The target is a metallopeptidase from Metallosphaera.

Target sequence, possibly a single domain of the protein: MKFSLADDVRNIASMINNKLQMGVDLDKVVFIRSYGSKTKAYARTFSLPSQWRYVLETNTLYIVEVISERYDSLSCQDKAYVLTHELMHIPSNMSGGLRNHSYSGFSKLKHLLRKLEIPKEC

Starting nanobody binder, numbered sequentially along the chain: QVQLVETGGGLVQTGGSLRLSCKASGRTFSTYAMGWFRQAPGKERDFVAKINWGSDSTTYADSVKGRFTISRDNASNMVYLLMNNLKPEDTAVYYCAASQFNVIDDPTEDVVEYWGQGTQVTVSS

The two are predicted to dock like this:
């Protein structure tokens, strides 16, 4: 499996975070793309444990990974859905934890996305 | 009222074929991704097949690829699942599904907006 930094994903996520006022501190999030994953997911969000943050001397709290084989061919509308869902896992207090799907924001996700003006090309 | 109603389920022998139909009503679904899921007793509901809105591109679970074919007729609001070379492992309740987002095959997201009632398919040895 190979990885690269995903600046295109970061740019879309930044727009979503600002427009929806999600409050995520993106300076503490790294966006990557993976190649060769066997997962059926389009994206995944990981928290970085405090022990690893100490050892690696990093301020990074979260990694958002898009799976190239599934994500890259999505429409901008579908990409926005996927990335909003992943950002919804990140608590606004940046605690290093992850929200699970019982968080009420997930049920409102489709409604929120209807209000976004998603460009045809992203 | 939006409804998805599946028909065409039943009992079939191993190696046999069935065609499931899903009649969608209460709105236009031409801009919706449509799919089929199945749930065997004691198991989670699993993705089977989808057809994207727009391009009509299709995606299949690995376990059914080459045996099952999804299709749609937007004029009649119908979605079909042709199931060939059926195996006992295909025994399940089959559900029609719809979403405005083409990513309905992601098991980690709750993307499906409308579910049908389900139709039982039983494959006997």
């Amino acid at each position: 499996m190979k990885f690269s930094l995903a600046d295109d994903v970061r740019n879309i996520a930044s727009m979503i975070n600002n427009k929806l006022q999600m409050g995520v501190d993106l300076d503490k999030v790294v966006f990557i793309r993976s190649y060769g994953s066997k997962t059926k997911a389009y994206a995944r969000t990981f928290s970085l444990p405090s022990q690893w943050r100490y050892v690696l001397e990093t301020n990074t709290l979260y990694i958002v990974e898009v799976i190239s084989e599934r994500y890259d061919s999505l429409s901008c509308q579908d990409k926005a859905y996927v990335l909003t869902h992943e950002l919804m896992h990140i608590p606004s207090n940046m605690s290093g934890g992850l929200r699970n799907h019982s968080y009420s924001g997930f049920s409102k996700l489709k409604h929120l996305l209807r209000k976004l003006e998603i460009p045809k090309e992203c | 009222q939006v409804q998805l109603v599946e028909t065409g389920g039943g009992l079939v022998q191993t190696g046999g074929s069935l065609r499931l139909s899903c009649k969608a009503s209460g709105r236009t679904f031409s801009t919706y991704a449509m799919g089929w899921f199945r749930q065997a007793p004691g198991k989670e509901r699993d993705f089977v097949a989808k057809i994207n809105w727009g391009s009509d591109s299709t995606t299949y679970a690995d376990s059914v690829k080459g045996r099952f074919t999804i299709s749609r007729d937007n004029a009649s609001n119908m979605v079909y699942l042709l199931m060939n070379n059926l195996k006992p492992e295909d025994t399940a309740v089959y559900y029609c599904a719809a979403s405005q987002f083409n990513v309905i095959d992601d098991p980690t997201e709750d993307v499906v907006e409308y579910w049908g009632q389900g139709t039982q398919v039983t494959v006997s040895s």

All structures and binding outcomes described here are computational predictions, not measurements.

Variant 1 carries Asp105Glu in the binder's CDR3 loop, where the aspartate packs against and hydrogen-bonds to target Tyr42 and forms a salt bridge with target Arg70. It comes out behind the starting design in the prediction. No reliable binding pose emerges. Because the charge is conserved, the extra side-chain length may be the difficulty. The starting design remains the parent, the best design so far and the basis for further substitutions.

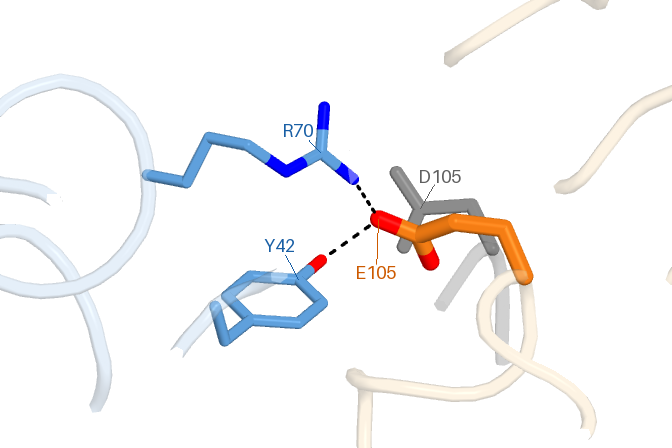
Asp105Glu beside target Tyr42 and Arg70, with the old side chain in gray, the new one in orange and target residues in blue. Dashes in these pictures mark polar contacts in a single prediction; the text goes by what most predictions agree on, which may be fewer bonds.

Variant 2 combines Asn102Asp + Asp105Leu + Glu109Leu in CDR3. The backbone of Asn102 hydrogen-bonds to target Asp78, and Asp105 engages target Tyr42 and Arg70. Glu109 rests on target Tyr81 and His85, near the like-charged Glu86. The combination is predicted to impair binding, and its pose is uncertain. Losing the salt bridge or placing an acid near target Asp78 could outweigh any relief of repulsion at position 109.

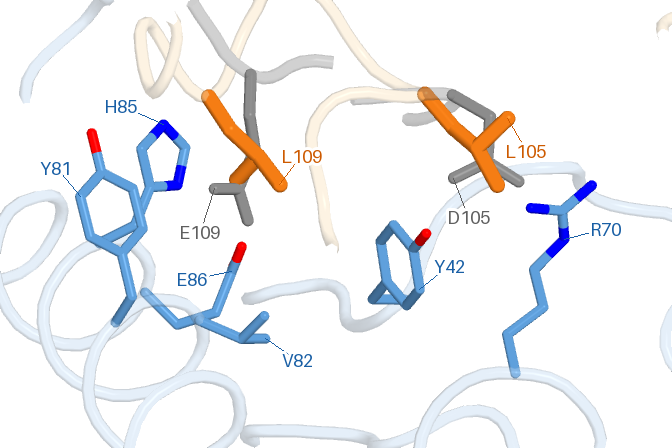
Glu109Leu and Asp105Leu with target Tyr42, Arg70, Tyr81, Val82, His85 and Glu86.

Variant 3, Asn102Ala, shortens the residue whose backbone bonds to target Asp78. The result is a large predicted loss, without a dependable pose. Alanine can make the same backbone bond, so the contacts do not explain this; the asparagine side chain may help shape the loop.

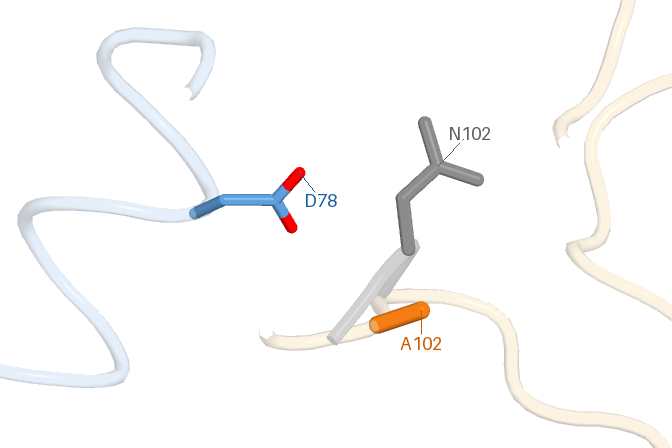
Asn102Ala near target Asp78, with the variant overlaid on the parent's pose.

Variant 4 introduces Thr108Met at a CDR3 position that hydrogen-bonds through its backbone to target His101. The modelled interaction gets weaker, and the binder cannot be placed with confidence. A flexible methionine may fit this part of the loop poorly, although the backbone contact offers no direct explanation.

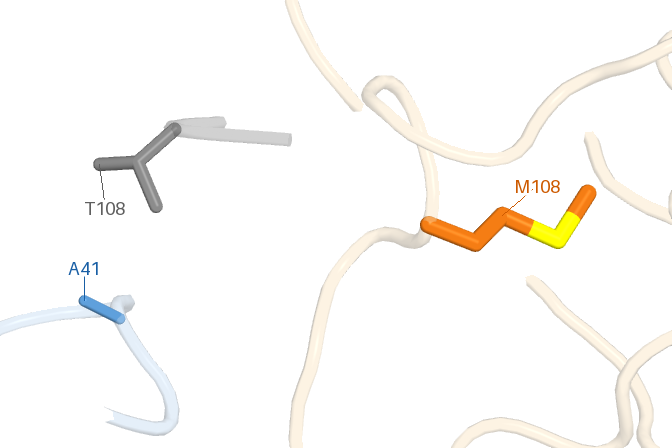
Thr108Met near target Ala41, superimposed on the parent's pose.

Variant 5 is Val103Phe. This CDR3 valine nestles among target Tyr42, Leu74, Asp78 and Val82. The variant falls far behind in the prediction and has no well-defined pose. The largely hydrophobic pocket probably accommodates a small branched side chain but lacks room for a phenyl ring.

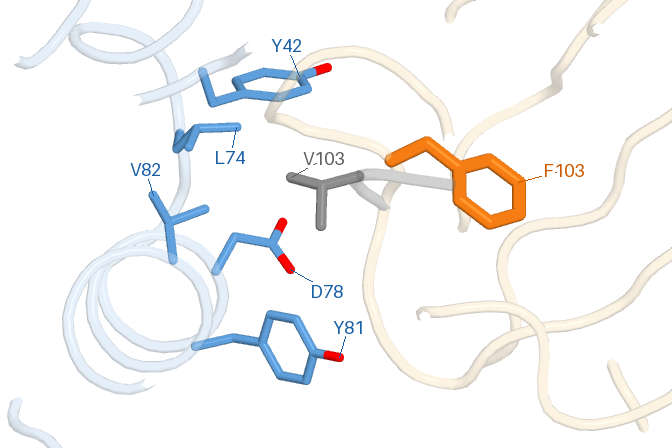
Val103Phe among target Tyr42, Leu74, Asp78, Tyr81 and Val82, overlaid on the parent's pose.

Variant 6 carries Asp105Leu alone, replacing the partner of target Tyr42 and Arg70. Binding is predicted to suffer, and the pose is again unresolved. Leucine is similar to aspartate in shape but supplies neither a charge nor a side-chain hydrogen bond, which suggests that packing alone is insufficient here.

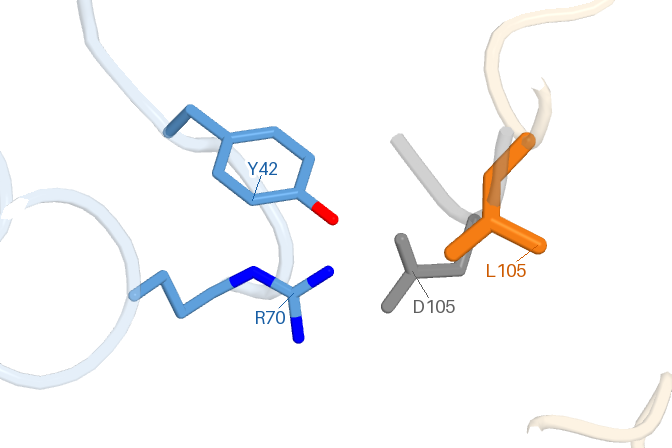
Asp105Leu beside target Tyr42 and Arg70.

Variant 7, Phe101Tyr, adds a hydroxyl to the CDR3 ring that lies against target Gln77 and Tyr81. The modelled interface improves. Tyrosine keeps that packing, and the backbone of neighboring binder Gln100 gains a hydrogen bond to target Gln77. A more polar ring may suit this partly polar surface, though no bond from the hydroxyl itself is seen. This variant becomes the parent.

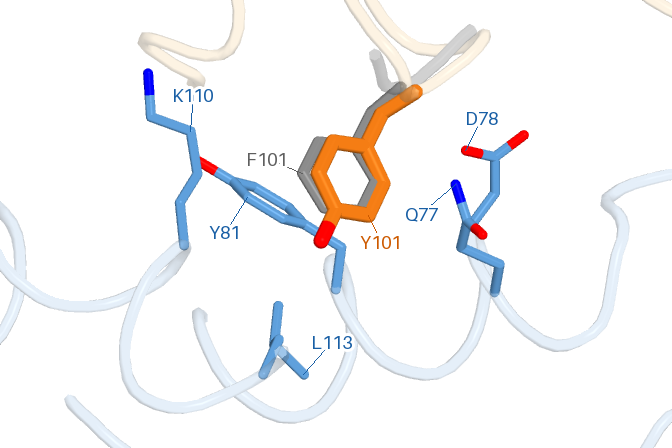
Phe101Tyr with target Gln77, Asp78, Tyr81, Lys110 and Leu113.

Variant 8 joins Tyr101Ile + Asn102Phe + Glu113Asp, all in CDR3. In the parent, Tyr101 contacts target Gln77 and Tyr81, the Asn102 backbone bonds to target Asp78, and Glu113 leans on target Lys110. The predicted loss is large, and no credible pose is found. Removing the ring at 101 or adding bulk at 102 could contribute, but the effects cannot be separated.

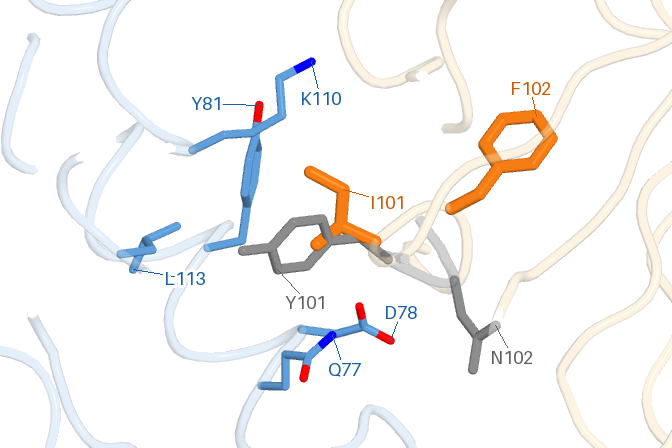
Tyr101Ile and Asn102Phe near target Gln77, Asp78, Tyr81, Lys110 and Leu113, superimposed on the parent's pose.

Variant 9, Tyr101Met, exchanges the ring against target Gln77 and Tyr81 for a flexible hydrophobic chain. It is predicted to impair binding severely, leaving the binder's placement uncertain. Hydrophobicity alone appears inadequate, and the broad, rigid face of phenylalanine or tyrosine probably matters.

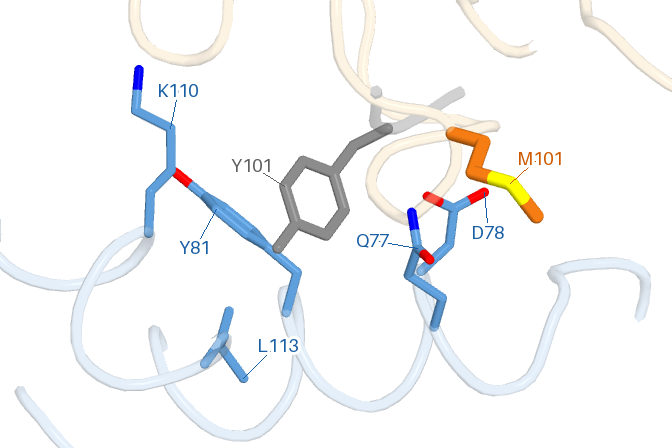
Tyr101Met near target Gln77, Asp78, Tyr81, Lys110 and Leu113, overlaid on the parent's pose.

Variant 10 makes Glu113Asp alone, shortening the acid that rests against target Lys110. The modelled interaction gets much weaker, with no trustworthy pose. In this parent the shorter chain may lose packing against the lysine, but the contacts hardly account for so large an effect.

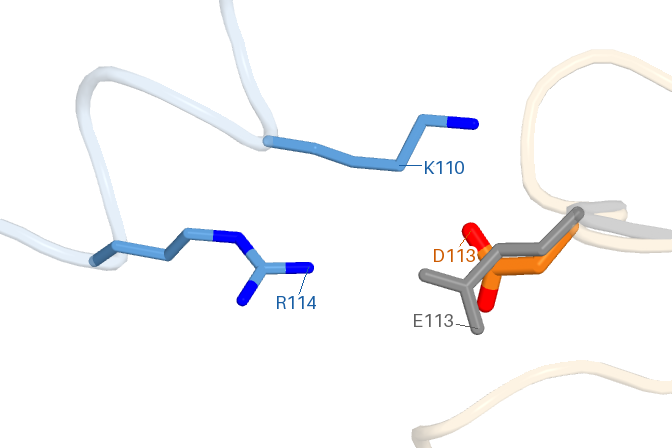
Glu113Asp near target Lys110 and Arg114, superimposed on the parent's pose.

Variant 11 carries Trp53Lys + Glu109Asp + Glu113Asp. Trp53, in CDR2, has no persistent target contact. Glu109 lies on target Tyr81 and His85 near Glu86, and Glu113 touches target Lys110. The variant comes out ahead in the prediction and becomes the parent. Lys53 hydrogen-bonds to target Gln77, replacing the bond from binder Gln100, while Asp109 has no steady partner. Asp113 forms a salt bridge with target Lys110, which also gains bonds to the backbone of binder Val111 and Val112. Since Glu113Asp alone is a predicted loss, its effect evidently depends on context, possibly the new CDR2 contact or reduced repulsion from target Glu86.

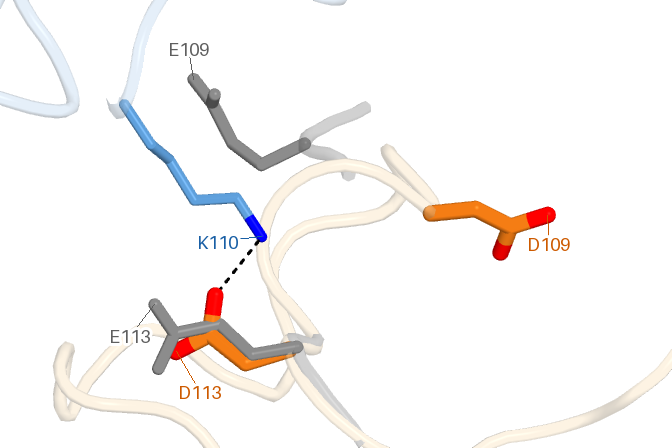
Glu109Asp and Glu113Asp with target Lys110, the parent overlaid on the variant's pose.

Variant 12 is Tyr101Lys + Pro107Arg + Asp110Arg. Tyr101 sits against target Gln77 and Tyr81. Further along CDR3, Pro107 only grazes target Lys40, and Asp110 lightly touches target Tyr81 and Lys110. The modelled interface deteriorates sharply, and no clear pose remains. Positive charges near the target's lysines are a plausible cause, as is removal of the ring at 101.

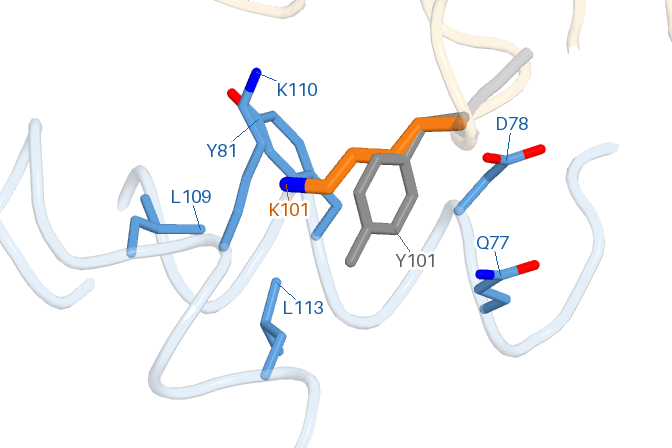
Tyr101Lys near target Gln77, Asp78, Tyr81, Leu109, Lys110 and Leu113, superimposed on the parent's pose.

Variant 13 combines Lys53Tyr + Asp105Leu + Asp110Ile. Lys53 bonds to target Gln77, Asp105 holds target Tyr42 and Arg70, and Asp110 brushes target Tyr81 and Lys110. A large predicted loss follows, and the binder shifts position. Tyr53 bonds to target Ser75, Leu105 packs among target Tyr42, Tyr81, Val82 and His85, and Ile110 makes no lasting contact. Binder Lys50 and Asp106 lose target Tyr42, and the salt bridge from framework Asp62 to target Lys40 disappears. The new contacts apparently fail to replace this largely polar network.

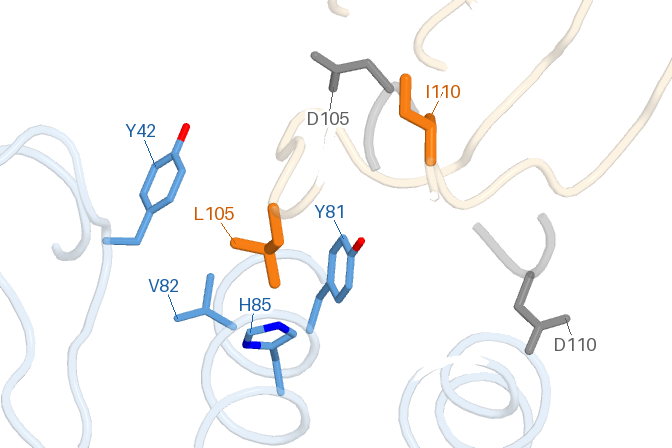
Asp105Leu and Asp110Ile with target Tyr42, Tyr81, Val82 and His85, the parent overlaid on the variant's pose.

Variant 14 introduces Asp105Glu + Asp106Tyr + Asp110Asn. Asp105 and Asp106 both lie against target Tyr42, with Asp105 also pairing with Arg70, while Asp110 has only glancing contact with target Tyr81 and Lys110. The variant comes out behind in the prediction. Glu105 nevertheless preserves the aspartate's interactions, so glutamate can reach the same partners. Tyr106 packs on target Tyr42, Tyr81, Val82 and His85 and bonds to Glu86. Asn110 bonds to target Tyr81 and Lys110 and to the backbone of Phe106 and Ser107. These additions may be offset elsewhere: binder Val103 loses target Val82, Val111 loses its bond to target Lys110, and binder Lys65 approaches the like-charged target Lys40.

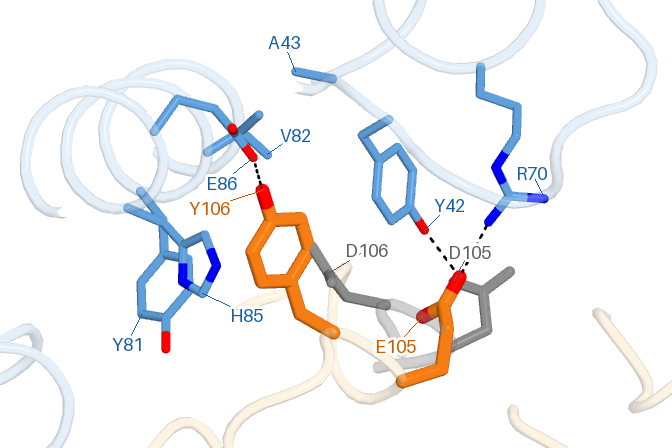
Asp106Tyr and Asp105Glu with target Tyr42, Ala43, Arg70, Tyr81, Val82, His85 and Glu86.

Variant 15 is Tyr101His + Asp110Val + Val111Leu. Tyr101 contacts target Gln77 and Tyr81, and Asp110 skims target Tyr81 and Lys110. Val111 packs against target Tyr81 and bonds through its backbone to target Lys110. The prediction places this variant far behind the parent. His101 trades the tyrosine's packing for a hydrogen bond to target Asp78, and Val110 makes only faint contacts. Leu111 stays on target Tyr81, but the backbone bonds from positions 111 and 112 to target Lys110 vanish, as does the Lys53 bond to target Gln77. These losses together probably loosen the interface.

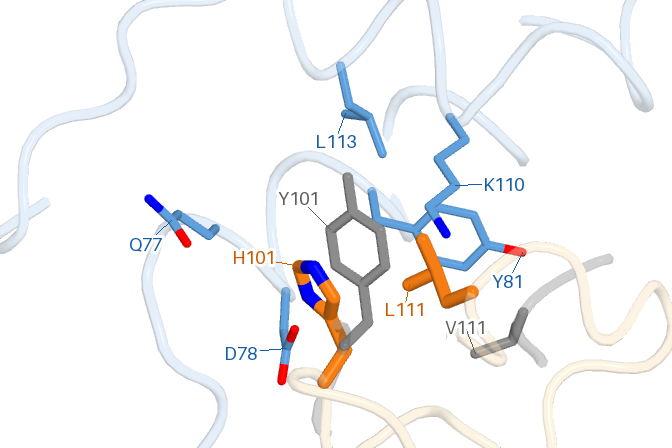
Tyr101His and Val111Leu with target Gln77, Asp78, Tyr81, Lys110 and Leu113.

Variant 16 pairs Pro107Ser + Thr108Tyr. In the parent these residues make only marginal contact, with target Lys40 and His85 respectively. The modelled interaction gets stronger, and the variant becomes the parent. Tyr108 packs against target Tyr81 and His85, while Ser107 just reaches His85. Binder Asp106 gains a bond to the backbone of target Tyr42, and Asp110 now bonds to target Tyr81 and packs on Ser107, although Val111 loses its bond to target Lys110. The ring may fill an aromatic patch while removal of proline lets the loop settle, but neither substitution is tested alone.

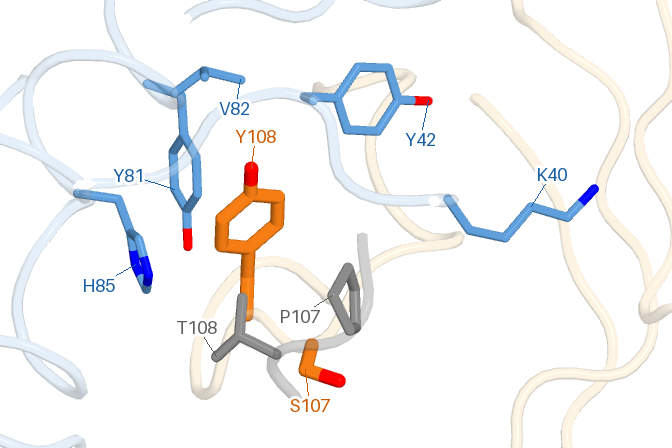
Thr108Tyr and Pro107Ser with target Lys40, Tyr42, Tyr81, Val82 and His85.

Variant 17 carries Asp110Ser. The aspartate now bonds to target Tyr81, packs against target Ser107, Leu109 and Lys110, and bonds to the backbone of the latter two. The substitution is predicted to impair binding. Serine retains bonds to target Tyr81 and Lys110, but loses the packing and switches to the backbone of target Phe106. A carboxylate probably suits this site better, since it can accept hydrogen bonds from backbone amides near the start of a helix and complement the nearby lysine.

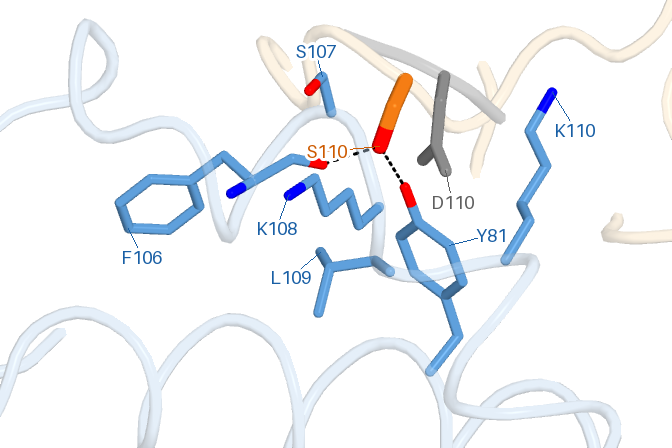
Asp110Ser with target Tyr81, Phe106, Ser107, Lys108, Leu109 and Lys110.

Variant 18 combines Tyr108Thr + Asp109Glu + Val111Ala. Tyr108 lies against target Tyr81 and His85, and Asp109 lightly touches target His101, Phe106 and Ser107. Val111 packs on target Tyr81 and bonds to it through the backbone. The modelled interface deteriorates. Thr108 contacts target His101 instead, Glu109 finds no stable partner, and Ala111 keeps the valine's contacts. Binder Asp106 and Asp110 lose their bonds to the backbone of target Tyr42 and Leu109, respectively. This fits a role for Tyr108 in organizing the loop, without isolating it.

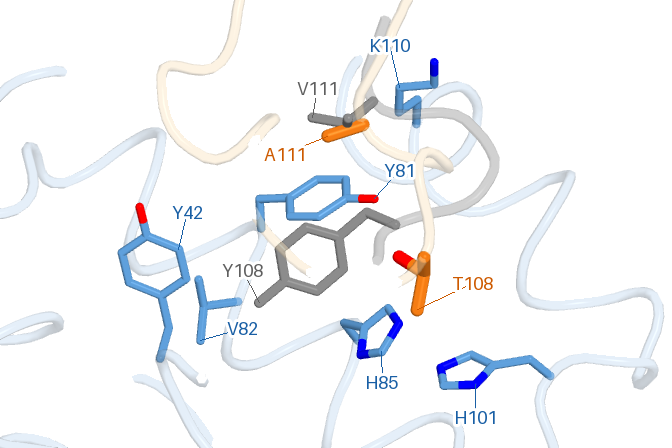
Tyr108Thr and Val111Ala with target Tyr42, Tyr81, Val82, His85, His101 and Lys110.

The best design overall is variant 16, which carries Trp53Lys + Phe101Tyr + Pro107Ser + Thr108Tyr + Glu109Asp + Glu113Asp. It comes out far ahead of the starting design in the prediction, and its interface is modelled with confidence.

Final sequence: QVQLVETGGGLVQTGGSLRLSCKASGRTFSTYAMGWFRQAPGKERDFVAKINKGSDSTTYADSVKGRFTISRDNASNMVYLLMNNLKPEDTAVYYCAASQYNVIDDSYDDVVDYWGQGTQVTVSS

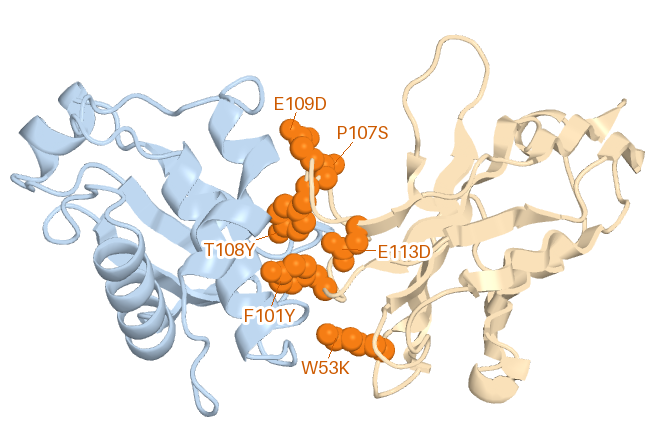
The whole final complex, with the target in pale blue, the binder in pale orange and side chains that differ from the start as orange spheres.

Against this target, the predictions favor a CDR3 that surrounds target Tyr81 with packing and anchors itself with polar contacts on either side. The preferred packing residues are tyrosine at binder position 101, against target Gln77, Tyr81 and Lys110, and a compact valine at 103, in the pocket by target Tyr42, Leu74 and Val82. Tyrosine at 108, introduced together with Ser107, covers target Tyr81 and His85.

The favored polar anchors are binder Asp105 and Asp106 at target Tyr42, with Asp105 also pairing with Arg70, and binder Asp110 at target Tyr81 and the helix bearing Lys110. Asparagine is preferred at 102, where the backbone meets target Asp78. Outside CDR3, the best model retains binder Lys50 on target Tyr42 and Asp62 on target Lys40. Asp113 pairs with target Lys110, but is favored only in the company of Lys53, which reaches target Gln77, and Asp109.

The predictions disfavor replacing the six-membered ring at 101, enlarging 103 to phenylalanine, lengthening or neutralizing Asp105, and shrinking Asp110 to serine. Combinations that add positive charge to CDR3 or put hydrophobic residues at 110 also fare poorly, and extra contacts bring no predicted gain where they come at the expense of these anchors.